An aspartate on a surface strand, with threonines and a tyrosine nearby, marks the binding site on the target, a bacterial T6SS immunity protein Tdi1 C-terminal domain-containing protein. The binder is an antibody Fv. All structures and binding effects here are predictions, not measurements, and may be mistaken.

Target: MTVEGFQLIGQRPMVEAMPAWAPRFPQFDLVFGYSDLGHTFLVNSQSGECAVLHPYRAAAKGYGAFADPAEFADRVLREQGFADHVLRTEHVARIRDLLGPLAPEQVYIATPYPFLGGSEAPDTYDTGELWTFLELVAQAQQLR

Starting design: VH: QVQLQESGPGLVKPSETLSLTCTVSGFLVSRGHWHWVRQAPGKGLEWLGVILNSESTKYNTPFTSRLTISVDTSKNQFSLKLSSVTAADTAVYYCARLNQSGKSHWGQGTLVTVSS VL: EIVLTQSPDFQSVTPKEKVTITCRASQSVFMFLHWYQQKPDQSPKLLIKHASTLESGIPSRFSGSGSGTDFTLTINSLEAEDAATYYCQQSVVWPWTFGQGTKLEIK

Co-folded model of the target and the binder:
């Protein structure tokens, strides 16, 4: 467990881990991490180009190419602006005070999703399995 | 293994307050979404409301003025109070742990009869 | 509020037959539609979550399909113990709602 608000994992093909999203972002083929709020970290295995998937916005923001996941974490994930505005570490800390720490591959999920009228108040979150969450939120976004 | 058990009086007089308690074991009541659902005899399931992580509540529209759901973290319990009851509130009342990710744990249900 | 309308309200069926129950939502519930079974004097029991995912311990003769507004629960080769009332339920927005129920009886 990290208090940084993210976890790096062994790289997995997007088509296996997050099949509803893989065709939407074909410039990326592997997922190598996730945030406590369900963002995922994507890479193009040939160019090294990385992006962050924002599940509630159905968008991926690119960050250029990196040598490996550790460089991406140091240059992007640990950068103060990213931690404050994407990982939202103070917001997550309040959620964690209410729900307790996450188990591996669990994330905090806004209930209901923000684009369905959810407020994102810390007490409205629940926990759920990351890969299931990604498929359900894609369906709610009508990505298929 | 989350287990839920309802308790409270089985008979309540009209105009009084129906009060039930759900005792939770195997999970902290402060960390879940806790629901009340009822079923009038011979009728379908009716969702009453939820308390989210011991903080905010959501109530079904017909019950917003009469229903209160609360938590007692020291006893690991959550409770239902329904004021100004009538015979229409006679039902089996269920407490449950439900969420959008697929949790589904129910108490056994308790019949509450509203009668003079 | 999202209204869930089931069809039929009641069905009398012979063992080994295929049974189909439908649930129509008044607006999209995406995949946040669940199916419960309730036998007399028992609590509701989750059968299918997220439209098509079978809950652990539920026999494979049960299946679910659909998304958006139209959903189907199917029981292949009905068994006597499947005599029960079946409810669909949505979890997409508050208030959560149930369908009116479909009662199955065995002839």

H: and L: mark the binder's heavy and light chains, and unprefixed residues belong to the target. Numbering runs sequentially along each chain. Each design is built on, and compared with, the best design so far.

Problem: How does the starting design respond to H:N53E in CDR-H2 together with L:F30M in CDR-L1?

Solution: The calculation strongly disfavors the pair. H:N53 hydrogen-bonds to the backbone of D123 and Y125, while L:F30 lies against L116, Q139, A140 and Q142. The new design cannot be placed reliably. Glutamate may repel D123, but neither replacement is tested alone.

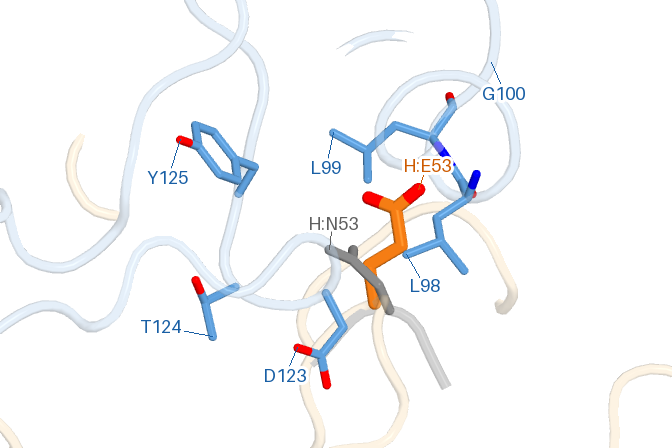
H:N53E, overlaid on the earlier pose near L99, D123 and Y125, with the old side chain gray, the new one orange and target residues blue. These views use one predicted model apiece and draw its polar contacts as dashes; only those that persist from model to model count as bonds in the text.

Problem: What does L:F32L in CDR-L1 do?

Solution: It outperforms the start in silico and is carried forward. Phenylalanine touches Y113 and L136; leucine keeps only L136, and H:Q100 now meets Y113. Elsewhere, H:H33 leaves T111, and H:E55 no longer holds its charge close to D123. The smaller side chain may let the interface settle more comfortably.

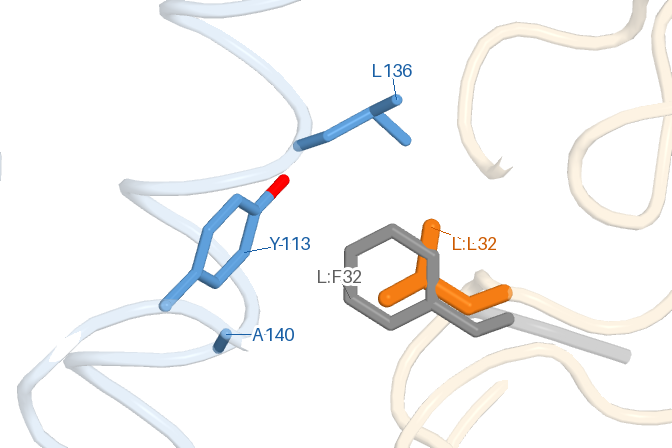
L:F32L beside Y113, L136 and A140.

Problem: What follows from combining H:N53L with H:R97M in CDR-H3?

Solution: The prediction is essentially unchanged, so neither is kept. H:L53 trades backbone hydrogen bonds for packing against L98, L99 and D123, which may compensate. H:R97 only grazes D126, and methionine finds no lasting contact.

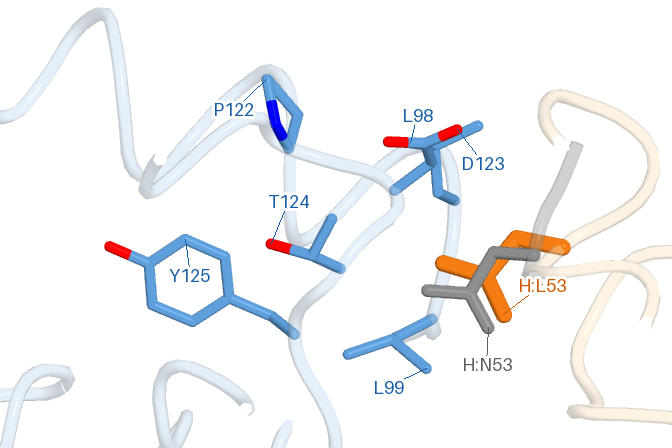
H:N53L among L98, L99, D123 and Y125.

Problem: How does L:L32V fare?

Solution: It is expected to hurt, and leucine stays. Leucine rests against L136, whereas valine scarcely reaches it. Since phenylalanine also trails leucine, this position seems to prefer an intermediate size.

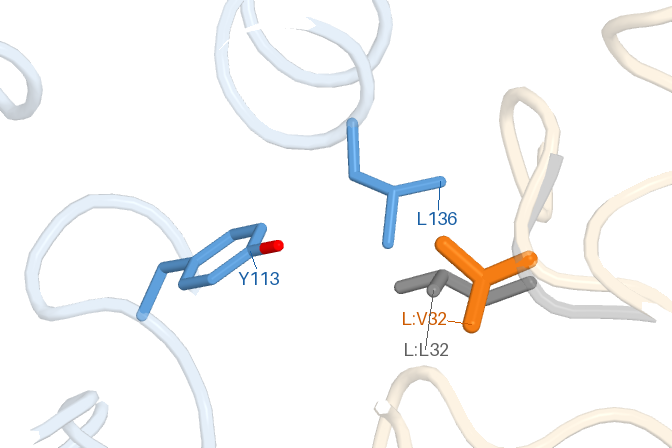
L:L32V with Y113 and L136.

Problem: What is the effect of L:F30W?

Solution: This design underperforms badly in silico. Tryptophan retains L116 and A140 but exchanges Q139, L143 and R144 for Q141. Added contacts, H:H33 with T111 and L:V92 with L116, do not rescue it. The larger ring may fit this patch less well.

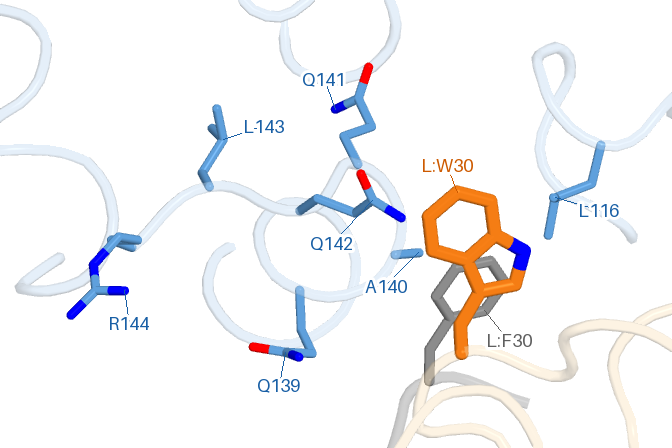
L:F30W near L116, A140, Q141 and L143.

Problem: What happens when H:H33I in CDR-H1 accompanies L:F30Y?

Solution: The pair is heavily disfavored by the calculation, which finds no dependable binding pose. Isoleucine cannot make histidine's hydrogen bond to the Y125 backbone, and tyrosine brings a hydroxyl to the largely nonpolar patch around L116 and A140. Either could contribute.

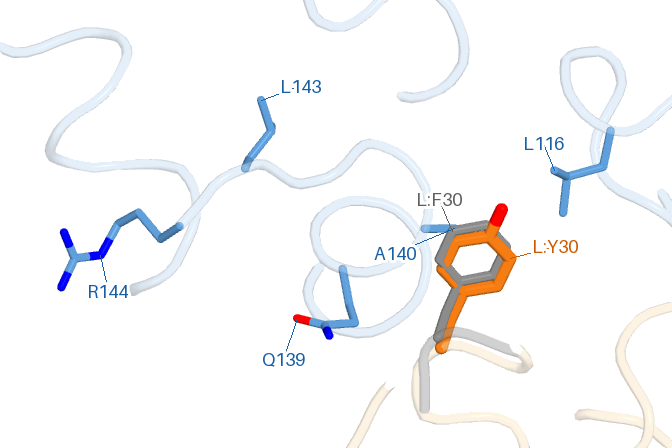
L:F30Y beside L116, Q139, A140 and L143.

Problem: What about H:H33T with L:W94F in CDR-L3?

Solution: Together they are expected to hurt greatly. Threonine loses the bond to Y125 and merely brushes D126, while the ring at L:94 shifts from P112 to T111. H:S56 gains packing against D123, but H:Q100 leaves Y113. Both replacements are smaller and may cover the site less well.

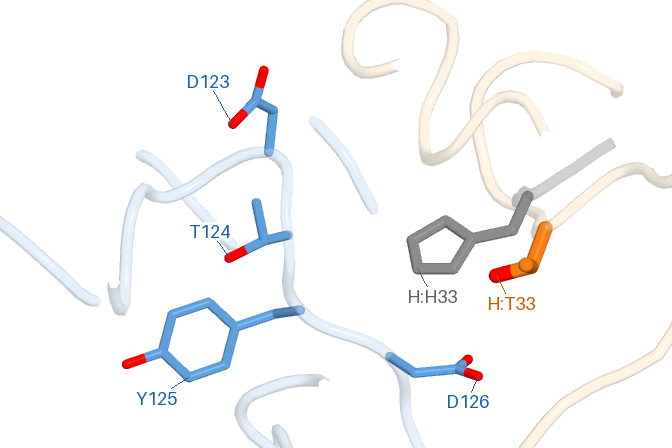
H:H33T facing T124, Y125 and D126.

Problem: How do H:H33F and the CDR-H3 replacement H:Q100L perform together?

Solution: They are strongly favored by the calculation, giving a new best design so far. H:F33 gives up the backbone hydrogen bond and lies across T111, T124, Y125 and D126. H:L100 keeps glutamine's contact with Y113 and adds T111, which L:W94 now also reaches. Nonpolar packing around T111 plausibly explains the gain, though the credit cannot be divided.

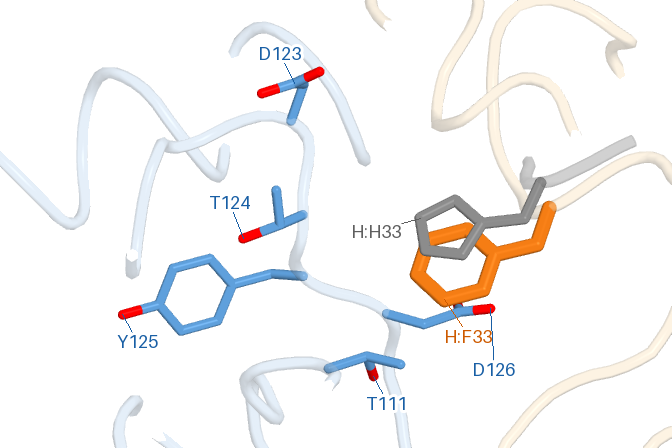
H:H33F with T111, T124, Y125 and D126.

Problem: What comes of L:H50S in CDR-L2 plus L:V92F in CDR-L3?

Solution: The design underperforms severely in silico and has no trustworthy pose. Beforehand, L:H50 leans on L136, and L:V92 only skims P112 and L116. Serine may leave a gap, or phenylalanine may crowd the target loop.

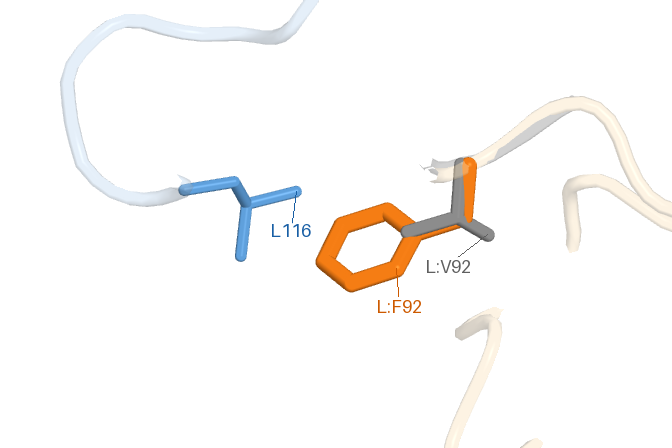
L:V92F near L116, overlaid on the earlier pose.

Problem: How does the calculation treat L:F30W paired with L:W94N?

Solution: It disfavors them sharply and cannot position the binder with confidence. The replacements alter the ring against L116 and A140 and remove the one covering T111 and P112. A small, polar asparagine is probably a poor substitute for that cover, although its effect is not isolated.

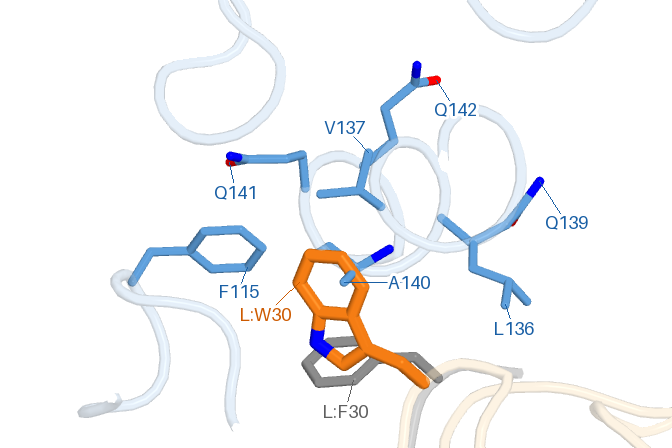
L:F30W near L136, Q139 and A140, superimposed on the earlier pose.

Problem: What results from the aromatic replacements L:H50Y and L:W94F?

Solution: They are expected to hurt substantially. Tyrosine still meets L136, but L:F94 holds only T111 and loses P112. H:F33 also loses T124, while the H:L100 backbone gains a hydrogen bond to D126. Tryptophan's breadth may be needed to span the target loop, though the tyrosine could share the blame.

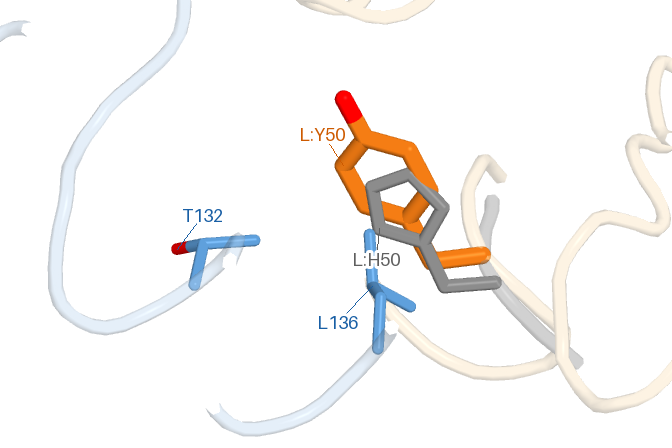
L:H50Y next to T132 and L136.

Problem: What does H:K103R in CDR-H3 change?

Solution: It is about neutral in silico and is not retained. Lysine has no persistent contact, whereas arginine forms a salt bridge with D126 and hydrogen-bonds to T127. H:N99 also gains a bond to the T127 backbone. The cost of shedding water may cancel these polar gains.

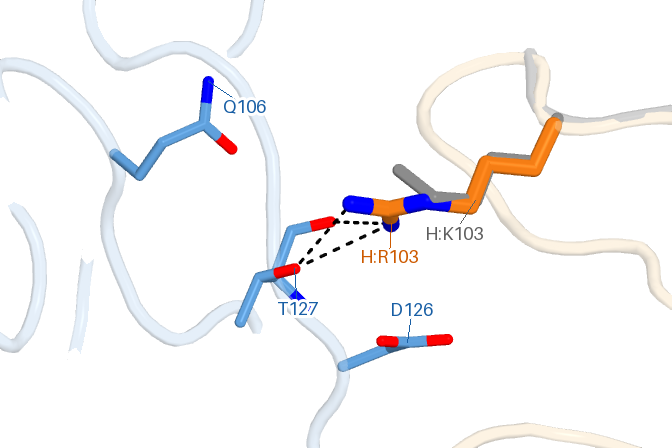
H:K103R with Q106, D126 and T127.

Problem: How does L:S28V in CDR-L1 compare?

Solution: The calculation sees little difference, and serine remains. Serine makes only glancing contact with L143, and valine has no stable partner, suggesting a peripheral position.

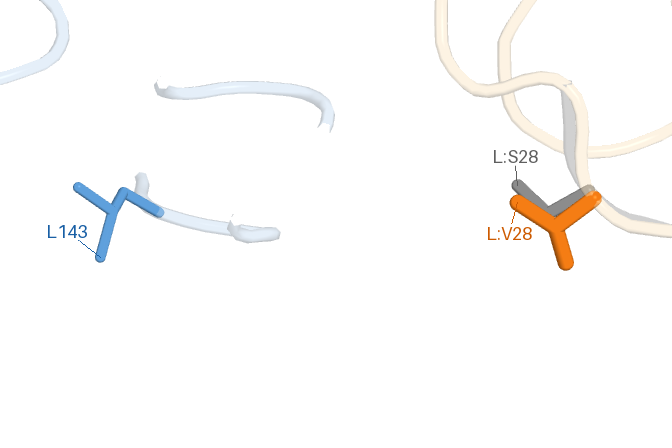
L:S28V near L143.

Problem: What happens with H:N99Q and H:S101R, both in CDR-H3?

Solution: The pair underperforms in silico. Glutamine preserves asparagine's hydrogen bonding and packing with D126, but arginine swaps serine's bond to the T127 backbone for contact with G128. H:L100 gains contacts with D126 as H:F33 leaves T124. Losing the serine bond may matter, but this design cannot separate the causes.

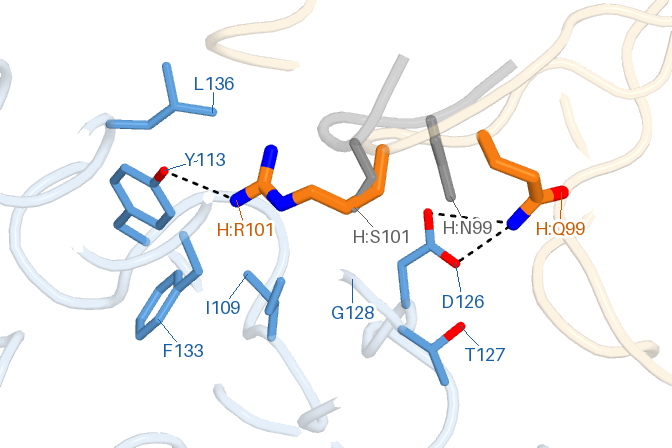
H:S101R and H:N99Q around D126, T127 and G128.

Problem: How does L:F30W fare alone, now that H:F33 and H:L100 are present?

Solution: It is disfavored by the calculation. Tryptophan keeps L116 and A140, adds Q139 and L143, and hydrogen-bonds to the A140 backbone. These richer contacts do not explain the decline.

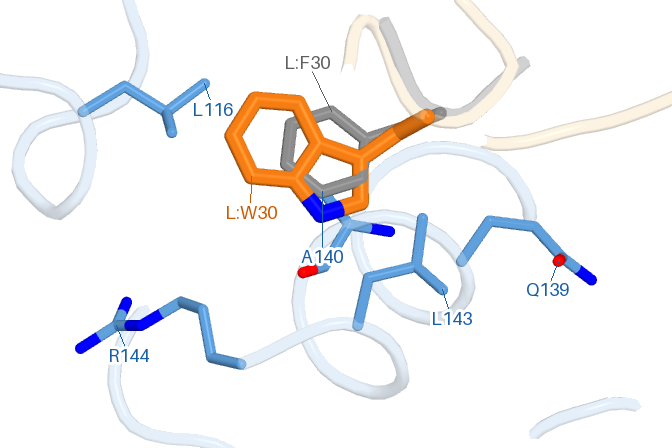
L:F30W among L116, Q139, A140 and L143.

Problem: What is the outcome of H:S56V in CDR-H2 with H:S101I?

Solution: These replacements are expected to hurt. The serines' hydrogen bonds to D123 and the T127 backbone give way to packing, valine against D123 and isoleucine against I109, G128 and L136. H:K103 picks up the T127 backbone, but H:E55 approaches the like-charged D123, H:N53 loses its packing there, and L:V93 leaves P112. One or both positions may need a small polar group.

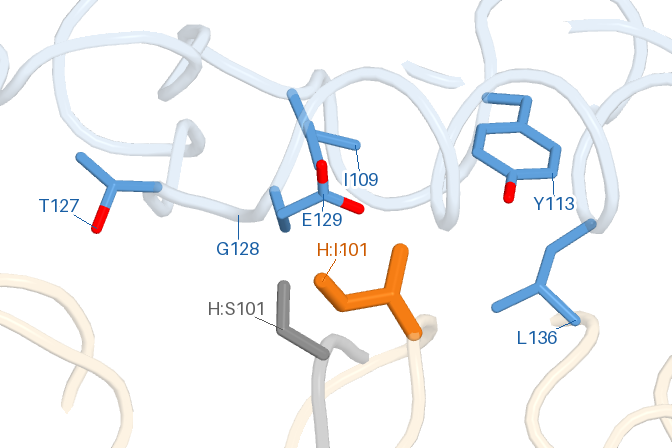
H:S101I with I109, T127, G128 and L136.

The best design overall carries L:F32L, H:H33F and H:Q100L. It far outperforms the start in silico, and its interface is confidently predicted.

Final design: VH: QVQLQESGPGLVKPSETLSLTCTVSGFLVSRGFWHWVRQAPGKGLEWLGVILNSESTKYNTPFTSRLTISVDTSKNQFSLKLSSVTAADTAVYYCARLNLSGKSHWGQGTLVTVSS VL: EIVLTQSPDFQSVTPKEKVTITCRASQSVFMLLHWYQQKPDQSPKLLIKHASTLESGIPSRFSGSGSGTDFTLTINSLEAEDAATYYCQQSVVWPWTFGQGTKLEIK

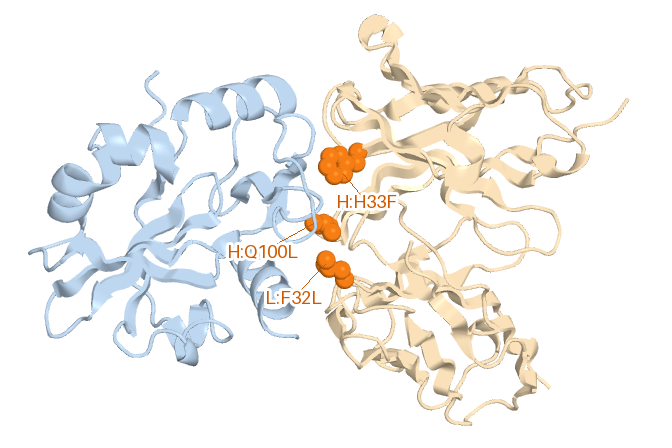
The final complex, with the target pale blue, the binder pale orange and side chains that differ from the start as orange spheres.

Against this target, the predictions favor nonpolar cover around T111, P112 and Y113: phenylalanine at H:33 together with leucine at H:100, alongside tryptophan at L:94. Size appears to matter on the light chain, where leucine at L:32 suits L136 better than phenylalanine or valine, and phenylalanine at L:30 suits L116 and A140 better than tryptophan. Histidine at L:50 adds cover over L136.

The favored design also keeps compact polar side chains for hydrogen bonding: H:N53 and H:S56 with D123, H:N99 with D126, and H:S101 with the T127 backbone. Paired replacements caution, less decisively, against glutamate at H:53, smaller residues at L:94, and bulky substitutes for those serines. Extra contacts alone, even a salt bridge, do not ensure better predicted binding.